The target is a DUF3168 domain-containing protein from Caulobacteraceae.

Target sequence: MADIGTEVQKAVEAELRTNTAVSSLFGGTTRIFTNKALPDSVYPHIIIGEDQIVGDDTECSEEDDVTVNVHVWAREETPEEGVLKAKAIAGAIRRALRKQLMLTGFTVDDWTYEGTRHLGDPDGETAHSIVTFTYLTTAD

Starting minibinder: MDFDYFEDFFIENFERFKGNEEYQKLLYLFYEFLDLRDEGDSREYREAYQEFKALFEEFLRRYFNR

The two are predicted to dock like this:
Amino acid sequence: MADIGTEVQKAVEAELRTNTAVSSLFGGTTRIFTNKALPDSVYPHIIIGEDQIVGDDTECSEEDDVTVNVHVWAREETPEEGVLKAKAIAGAIRRALRKQLMLTGFTVDDWTYEGTRHLGDPDGETAHSIVTFTYLTTAD
Amino acid sequence: MDFDYFEDFFIENFERFKGNEEYQKLLYLFYEFLDLRDEGDSREYREAYQEFKALFEEFLRRYFNR
């Protein structure tokens, strides 16, 4: 049986790679990694983080709430431009993921945008944003 | 006005204007305005939107000859 967390991560990656607003902010080719980027990654890049799965035991229950964090890391010529780049990429991610994702072996019944956090970088050089979504899924 | 329109505008113009202080202010306000939409009093939301819209129209007049 397919792992729902893996299938959500795959679907998120596929959506972000085909989204034109996201790719335009990368100059055409989106850099996306799952769980961790390599050290010394080129900026900007997206990391699709570990999901959290919460089972919901209803009387029909094969439903899971799957929460995914999508990380954006950006640098530009100035810290201010880097922050704005990260915000722009996060916004494009939000719009790309606000929908029913297509999963193998599962159906997304609902989707919730949980929020975006814009984090300060202690060195002032690199911007970090986190976009969080929760998907209500049912096994097919 | 459609929020996706504003966001598309900012994305399409990011490379040209990313160092422009007026553009940076608009983009900061746009994302603050979106945060208020999710948290906010509908009056506060409408006031933030009107401020943003006024500044956006001024930016268009200045840089896009409108």

All structures and binding effects here are model predictions, and experiments might show something different.

Q: What does Tyr31Val + Arg37Lys + Asp38Leu do to the starting binder?

A: All three sit on its second helix. Tyr31 rests on the target's Lys87 and Ala88 and hydrogen-bonds to the Lys87 backbone, Arg37 lies near the target's like-charged Arg94 and Arg98, and Asp38 grazes its Tyr113. Predicted affinity falls sharply. The variant cannot be placed reliably on the target, and no single substitution can be blamed. The starting design remains the template, the best design so far.

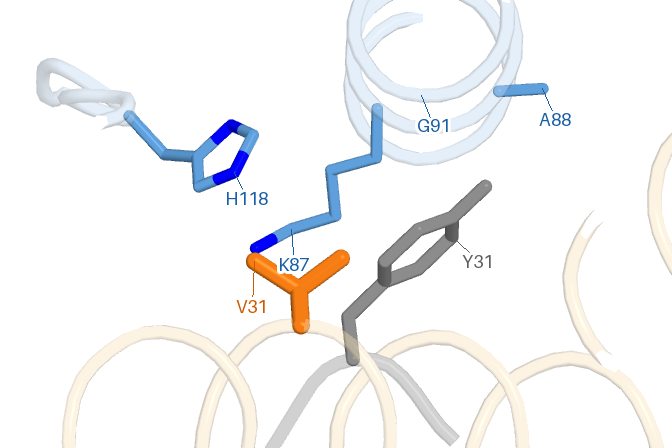
Tyr31Val, with the old side chain in gray, the new one in orange, and target Lys87, Ala88, Gly91 and His118 in blue. Only one of the repeated predictions is pictured each time, with dashes for its possible hydrogen bonds; only those that persist from model to model count as bonds in the text.

Q: How does Glu7His + Tyr23Phe + Gln24Ile fare?

A: Glu7, on the binder's first helix, lies against target Gly91 and forms a salt bridge with target Arg95. On the second helix, Gln24 touches target Leu84, while Tyr23 has no lasting contact. The trio comes out far behind in the prediction, with no dependable binding mode to explain why.

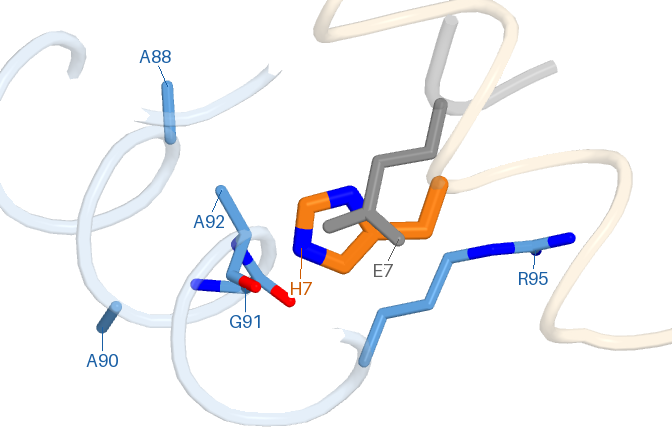
Glu7His beside target Ala88, Gly91, Ala92 and Arg95.

Q: What happens with Arg37Glu?

A: The binder's Arg37 holds a positive charge near target Arg94 and Arg98. Reversing it is predicted to be beneficial, and this variant becomes the template. Glu37 makes no persistent contact in this model, so the gain probably comes from relieving repulsion.

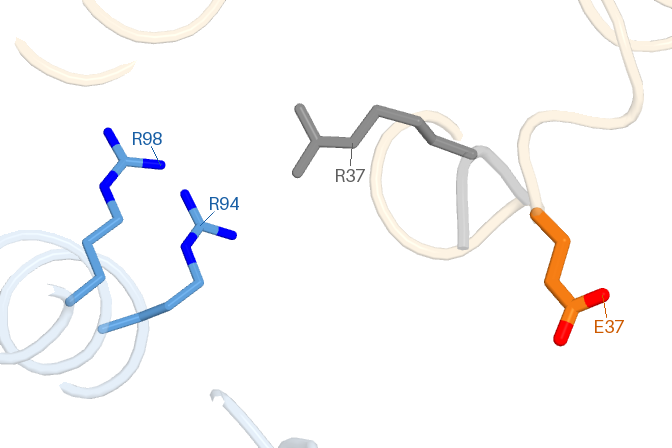
Arg37Glu with target Arg94 and Arg98.

Q: What about Glu7Asp?

A: In the new template, Glu7 lies against target Gly91 and pairs with target Arg94 and Arg95. The predicted effect is strongly negative, and the binder's placement becomes uncertain. Aspartate keeps the charge but is one carbon shorter, so reach may matter here.

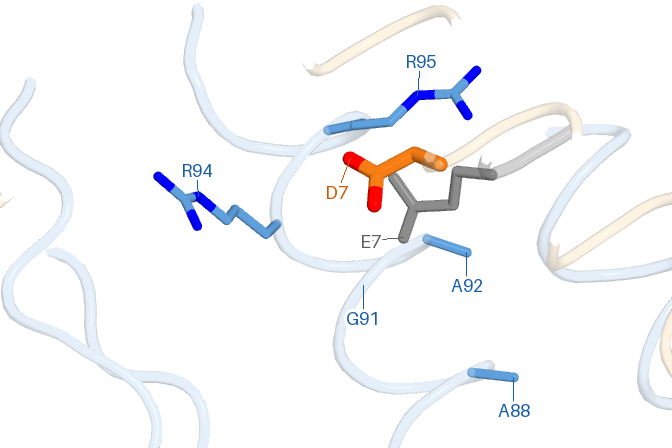
Glu7Asp near target Gly91, Ala92, Arg94 and Arg95.

Q: How does the second helix take Asp38Pro?

A: The binder's Asp38 has no stable target contact at this stage. Predicted affinity drops steeply, leaving no trustworthy model of the complex. Proline lacks the backbone hydrogen that holds a helix together, so it may distort the binder itself.

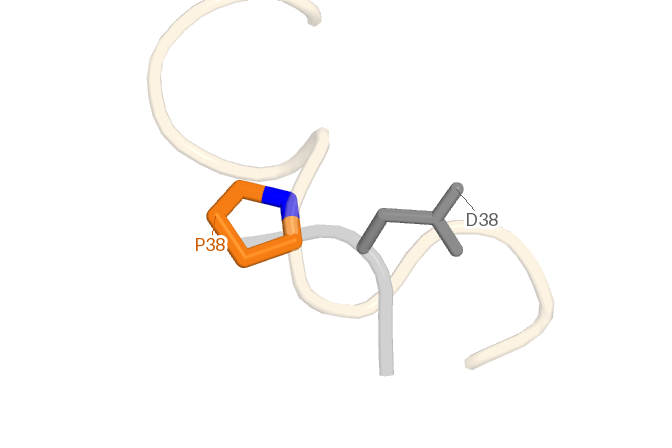
Asp38Pro overlaid on the template's pose, with no target residue near enough to draw.

Q: What does Ile11Gln do?

A: Ile11, on the binder's first helix, nestles against target Leu25. The substitution is predicted to be highly deleterious, and no convincing complex emerges. A polar amide is probably a poor partner for this greasy spot.

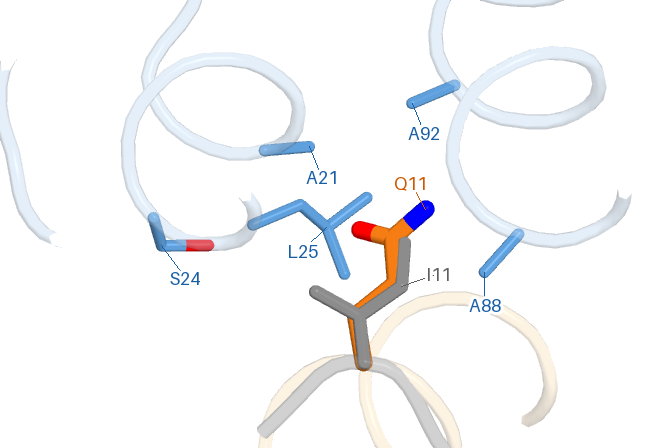
Ile11Gln among target Ala21, Ser24, Leu25, Ala88 and Ala92.

Q: And Leu27Met?

A: Leu27, on the binder's second helix, leans on target Leu84. Predicted affinity rises substantially, and Met27 joins Glu37 in the template. Methionine touches the same leucine, but the first helix shifts its contacts: Glu7 gains a hydrogen bond to the target's Ala92 backbone, Phe14 reaches target Glu76, and Asp4 stops pressing against target Arg95. The flexible, unbranched side chain may let both helices settle more snugly.

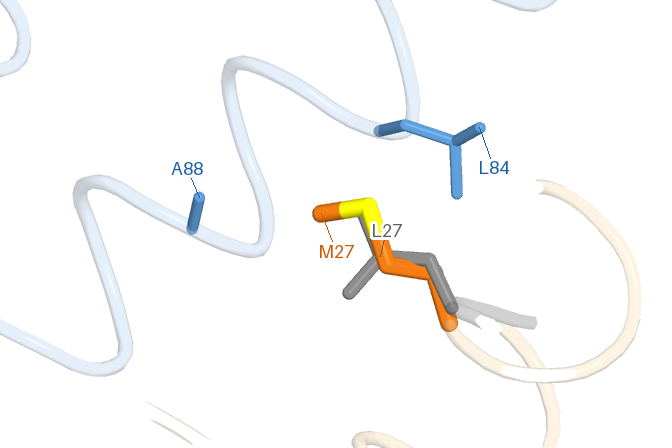
Leu27Met with target Leu84 and Ala88.

Q: What is the effect of Tyr28Phe?

A: The binder's neighboring Tyr28 covers target Val83, Leu84 and Lys87. Removing its hydroxyl is predicted to be neutral, so the template keeps tyrosine. Phenylalanine covers the same residues, suggesting that the ring does the work.

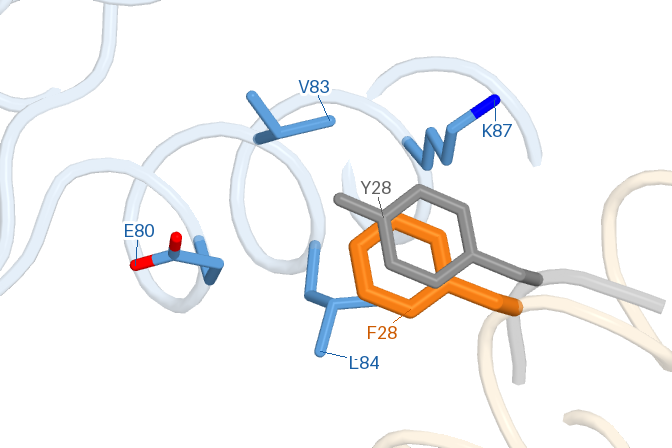
Tyr28Phe with target Glu80, Val83, Leu84 and Lys87.

Q: How does Glu7His do on its own?

A: The binder's Glu7 now touches target Gly91, hydrogen-bonds to the Ala92 backbone and forms a salt bridge with Arg95. The variant comes out behind in the prediction. His7 lies against target Gly91, Ala92 and Arg95 and hydrogen-bonds to Arg95 and the Ala88 backbone. In this setting, those contacts apparently do not make up for the lost salt bridge.

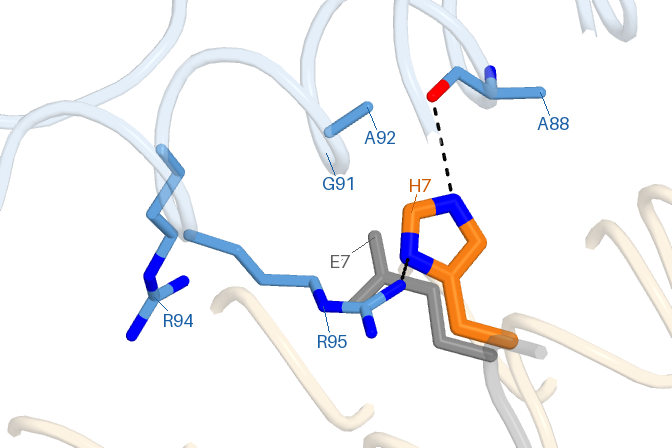
Glu7His with target Ala88, Gly91, Ala92, Arg94 and Arg95.

Q: Does Phe64Ile make a difference?

A: Phe64 sits on the binder's third helix, with no regular target contact. Predicted affinity is essentially unchanged, and the substitution is not kept. Isoleucine also stays off the interface, which likely explains the indifference.

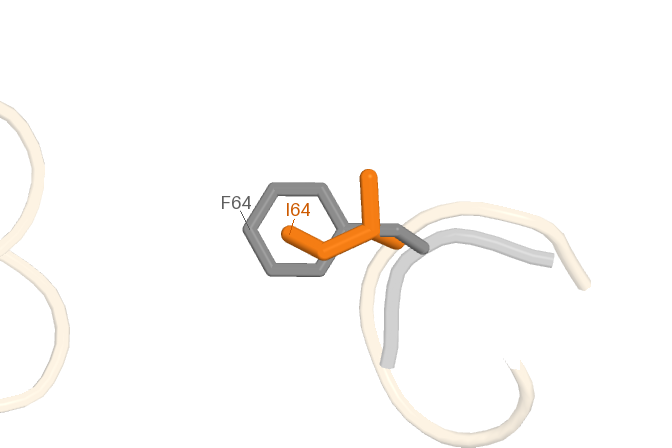
Phe64Ile, with no target residue within drawing range.

Q: What follows from Lys18Glu?

A: Lys18, in the loop between the binder's first two helices, forms a salt bridge with target Glu76 and lies along target Glu81. The predicted effect is large and negative. Glu18 puts a like charge beside Glu76, probably turning attraction into repulsion. The binder's Glu7 and Phe14 also lose the contacts they gained with Met27.

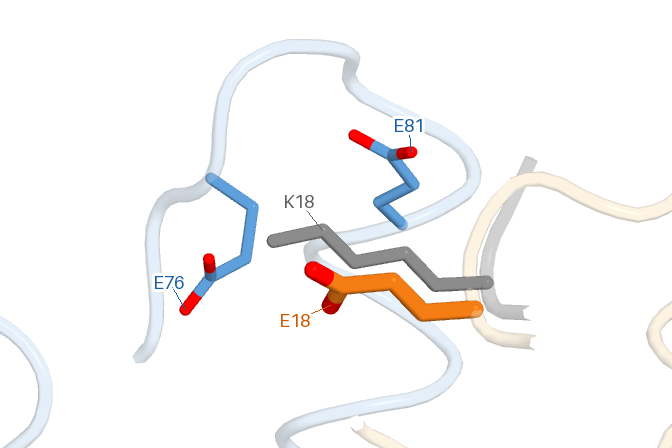
Lys18Glu facing target Glu76 and Glu81.

Q: How about Tyr31His?

A: The binder's Tyr31 rests on target Lys87 and Ala88. The prediction comes out about level, and tyrosine stays. His31 keeps the Lys87 contact but not the one with Ala88, so a smaller ring seems sufficient.

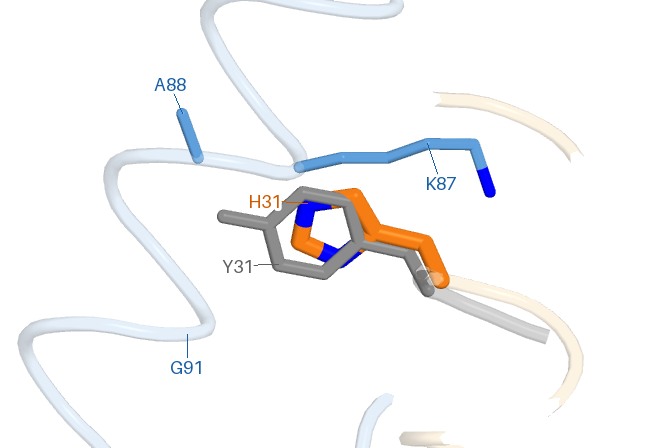
Tyr31His near target Lys87, Ala88 and Gly91.

Q: What does Met27Trp do?

A: The binder's Met27 sits against target Leu84. Tryptophan is predicted to be severely deleterious, and the model finds no reliable way to dock the variant. Its broad, rigid rings probably overfill a space that accommodates leucine and suits methionine better.

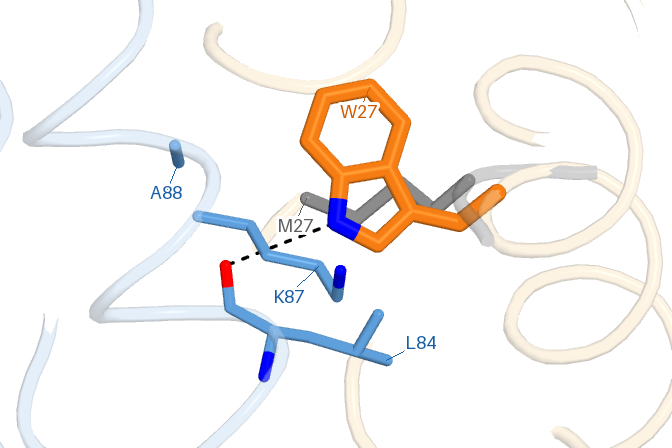
Met27Trp with target Leu84, Lys87 and Ala88.

Q: Where does Ile11Leu + Lys18Leu + Asp35Gly land?

A: In the template, Ile11 touches target Leu25, Lys18 pairs with target Glu76, and Asp35, on the second helix, hydrogen-bonds to target His118. The combination lands far behind in the prediction. Leu11 contacts target Ala88 instead of Leu25, Leu18 rests on target Glu81 and Leu84 with no salt bridge, and Gly35 loses the hydrogen bond. Any of these could contribute, as could glycine's tendency to loosen a helix.

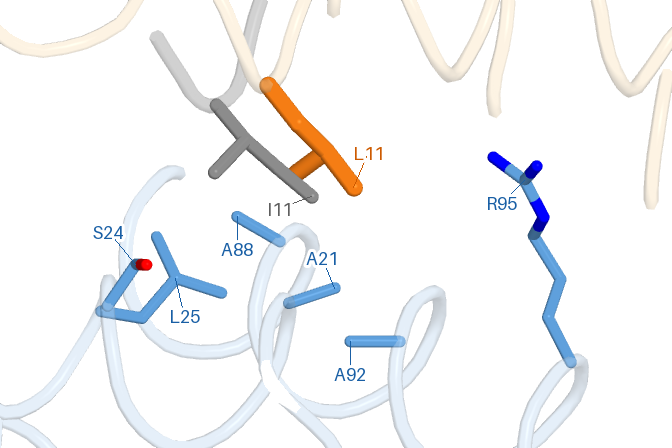
Ile11Leu among target Ala21, Leu25, Ala88 and Ala92.

Q: What comes of Lys18Arg + Leu34Gln + Glu37Gln?

A: Lys18 contacts target Glu76 and Glu81. On the binder's second helix, Leu34 leans on target Arg94, and Glu37 now forms salt bridges with target Arg94 and Arg98. Predicted affinity falls a long way. Arg18 keeps the Glu76 bridge but approaches the target's positive Lys85, Gln34 only brushes Arg94, and Gln37 loses its bridges. A weaker hold on the arginines is a plausible cause, though this round cannot separate it from the loop substitution.

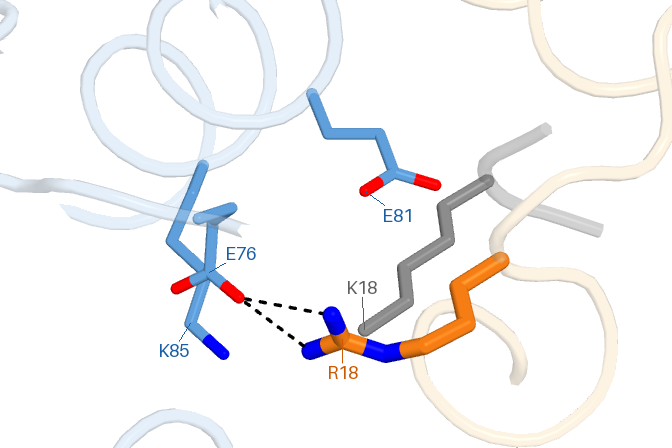
Lys18Arg with target Glu76, Glu81 and Lys85.

Q: What is the result of Glu7His + Phe33Ile + Arg62Lys?

A: The binder's Glu7 still engages target Gly91, Ala92 and Arg95. Phe33, on the second helix, and Arg62, on the third, have no consistent target contact. Together the substitutions come out ahead in the prediction, and all three enter the template.

His7 hydrogen-bonds to target Arg95 and to the backbones of both Ala88 and Ala92. The binder's Phe3 now settles onto target Gly91, Arg94 and Arg95, although Glu37 gives up its Arg94 bridge and Tyr31 no longer rests on Ala88. Ile33 and Lys62 stay off the interface. Since Glu7His alone was predicted to be deleterious, one or both may help indirectly, perhaps by adjusting how the helices sit.

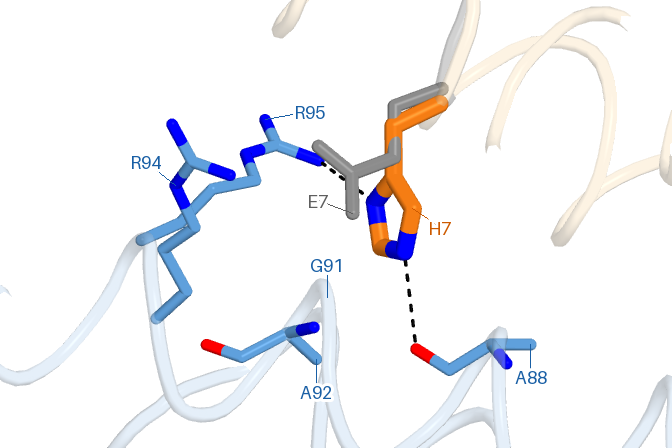
Glu7His alongside target Ala88, Gly91, Ala92, Arg94 and Arg95.

Q: Does Phe6Tyr matter?

A: Phe6, on the binder's first helix, has no sustained contact with the target. The predicted effect is negligible, and the template stands. Tyr6 makes no such contact either, so its hydroxyl seems to have nothing to bind there.

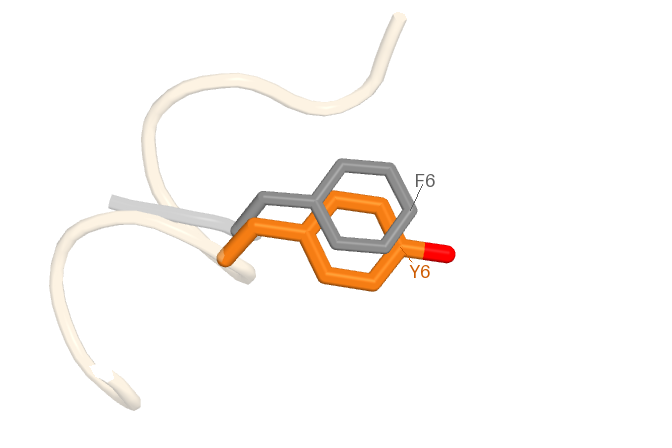
Phe6Tyr, with no target residue close enough to show.

Q: What does His7Asp do?

A: The binder's His7 lies across target Gly91, Ala92 and Arg95, hydrogen-bonding to Arg95 and the Ala88 and Ala92 backbones. Predicted affinity falls markedly. Asp7 merely touches Arg95, while the binder's Phe3 loses target Gly91 and Arg94 and its Tyr31 loses a hydrogen bond to the Lys87 backbone. As with Glu7Asp, aspartate seems too short for this position.

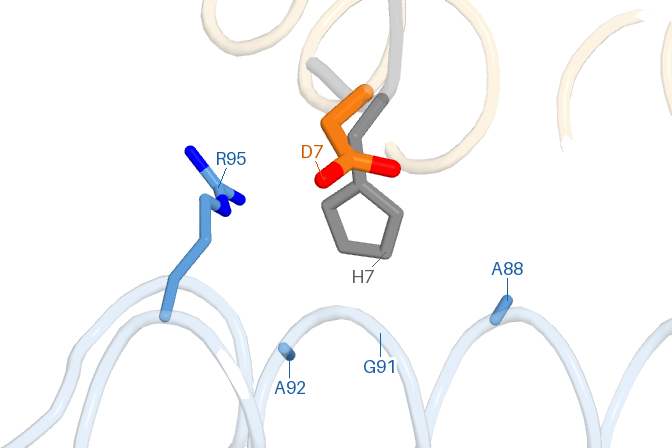
His7Asp with target Ala88, Gly91, Ala92 and Arg95.

The best design overall carries Glu7His + Leu27Met + Phe33Ile + Glu37 in place of Arg37 + Arg62Lys. It comes out far ahead of the start in the prediction, with a confidently modelled interface.

Final minibinder: MDFDYFHDFFIENFERFKGNEEYQKLMYLFYEILDLEDEGDSREYREAYQEFKALFEEFLRKYFNR

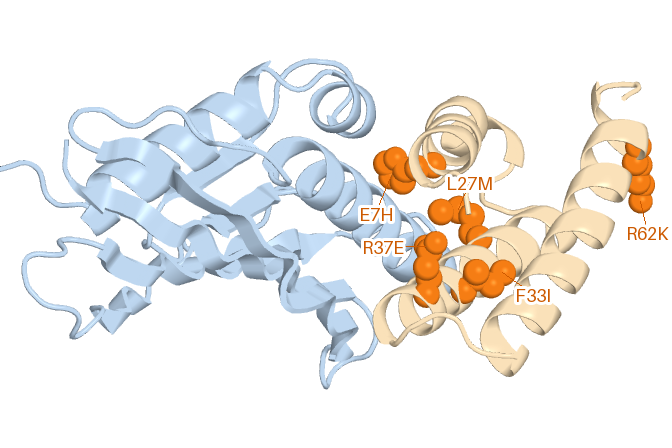
The final complex, with the target in pale blue, the binder in pale orange, and side chains that differ from the start as orange spheres.

The predictions favor a binder that covers the target helix running from Glu80 to Arg95 with well-fitted nonpolar side chains. Binder Phe14, Gln24, Met27 and Tyr28 surround target Leu84, with methionine the best tried at 27. Rings at binder positions 28 and 31 cover target Lys87 and appear not to need their hydroxyls. Binder Ile11 supplies a hydrophobic contact with target Ala21 and Leu25, and Phe3 lies over target Gly91, Arg94 and Arg95. Binder position 7 does best when it can reach the target backbone at Ala92, with either glutamate or histidine, the latter favored only in the company of Ile33 and Lys62.

Around that core, the predictions favor complementary charges. Binder Asp4, Asp8 and Asp38 pair with the target's Arg94, Arg95 and Arg98 patch, with Glu37 preferred to arginine nearby. At the other end, binder Lys18 pairs with target Glu76, and binder Glu15 with target Lys85. The predictions argue against giving the binder a positive charge at 37, a negative one at 18, aspartate at 7, polar glutamine at 11, bulky tryptophan at 27 or proline at 38.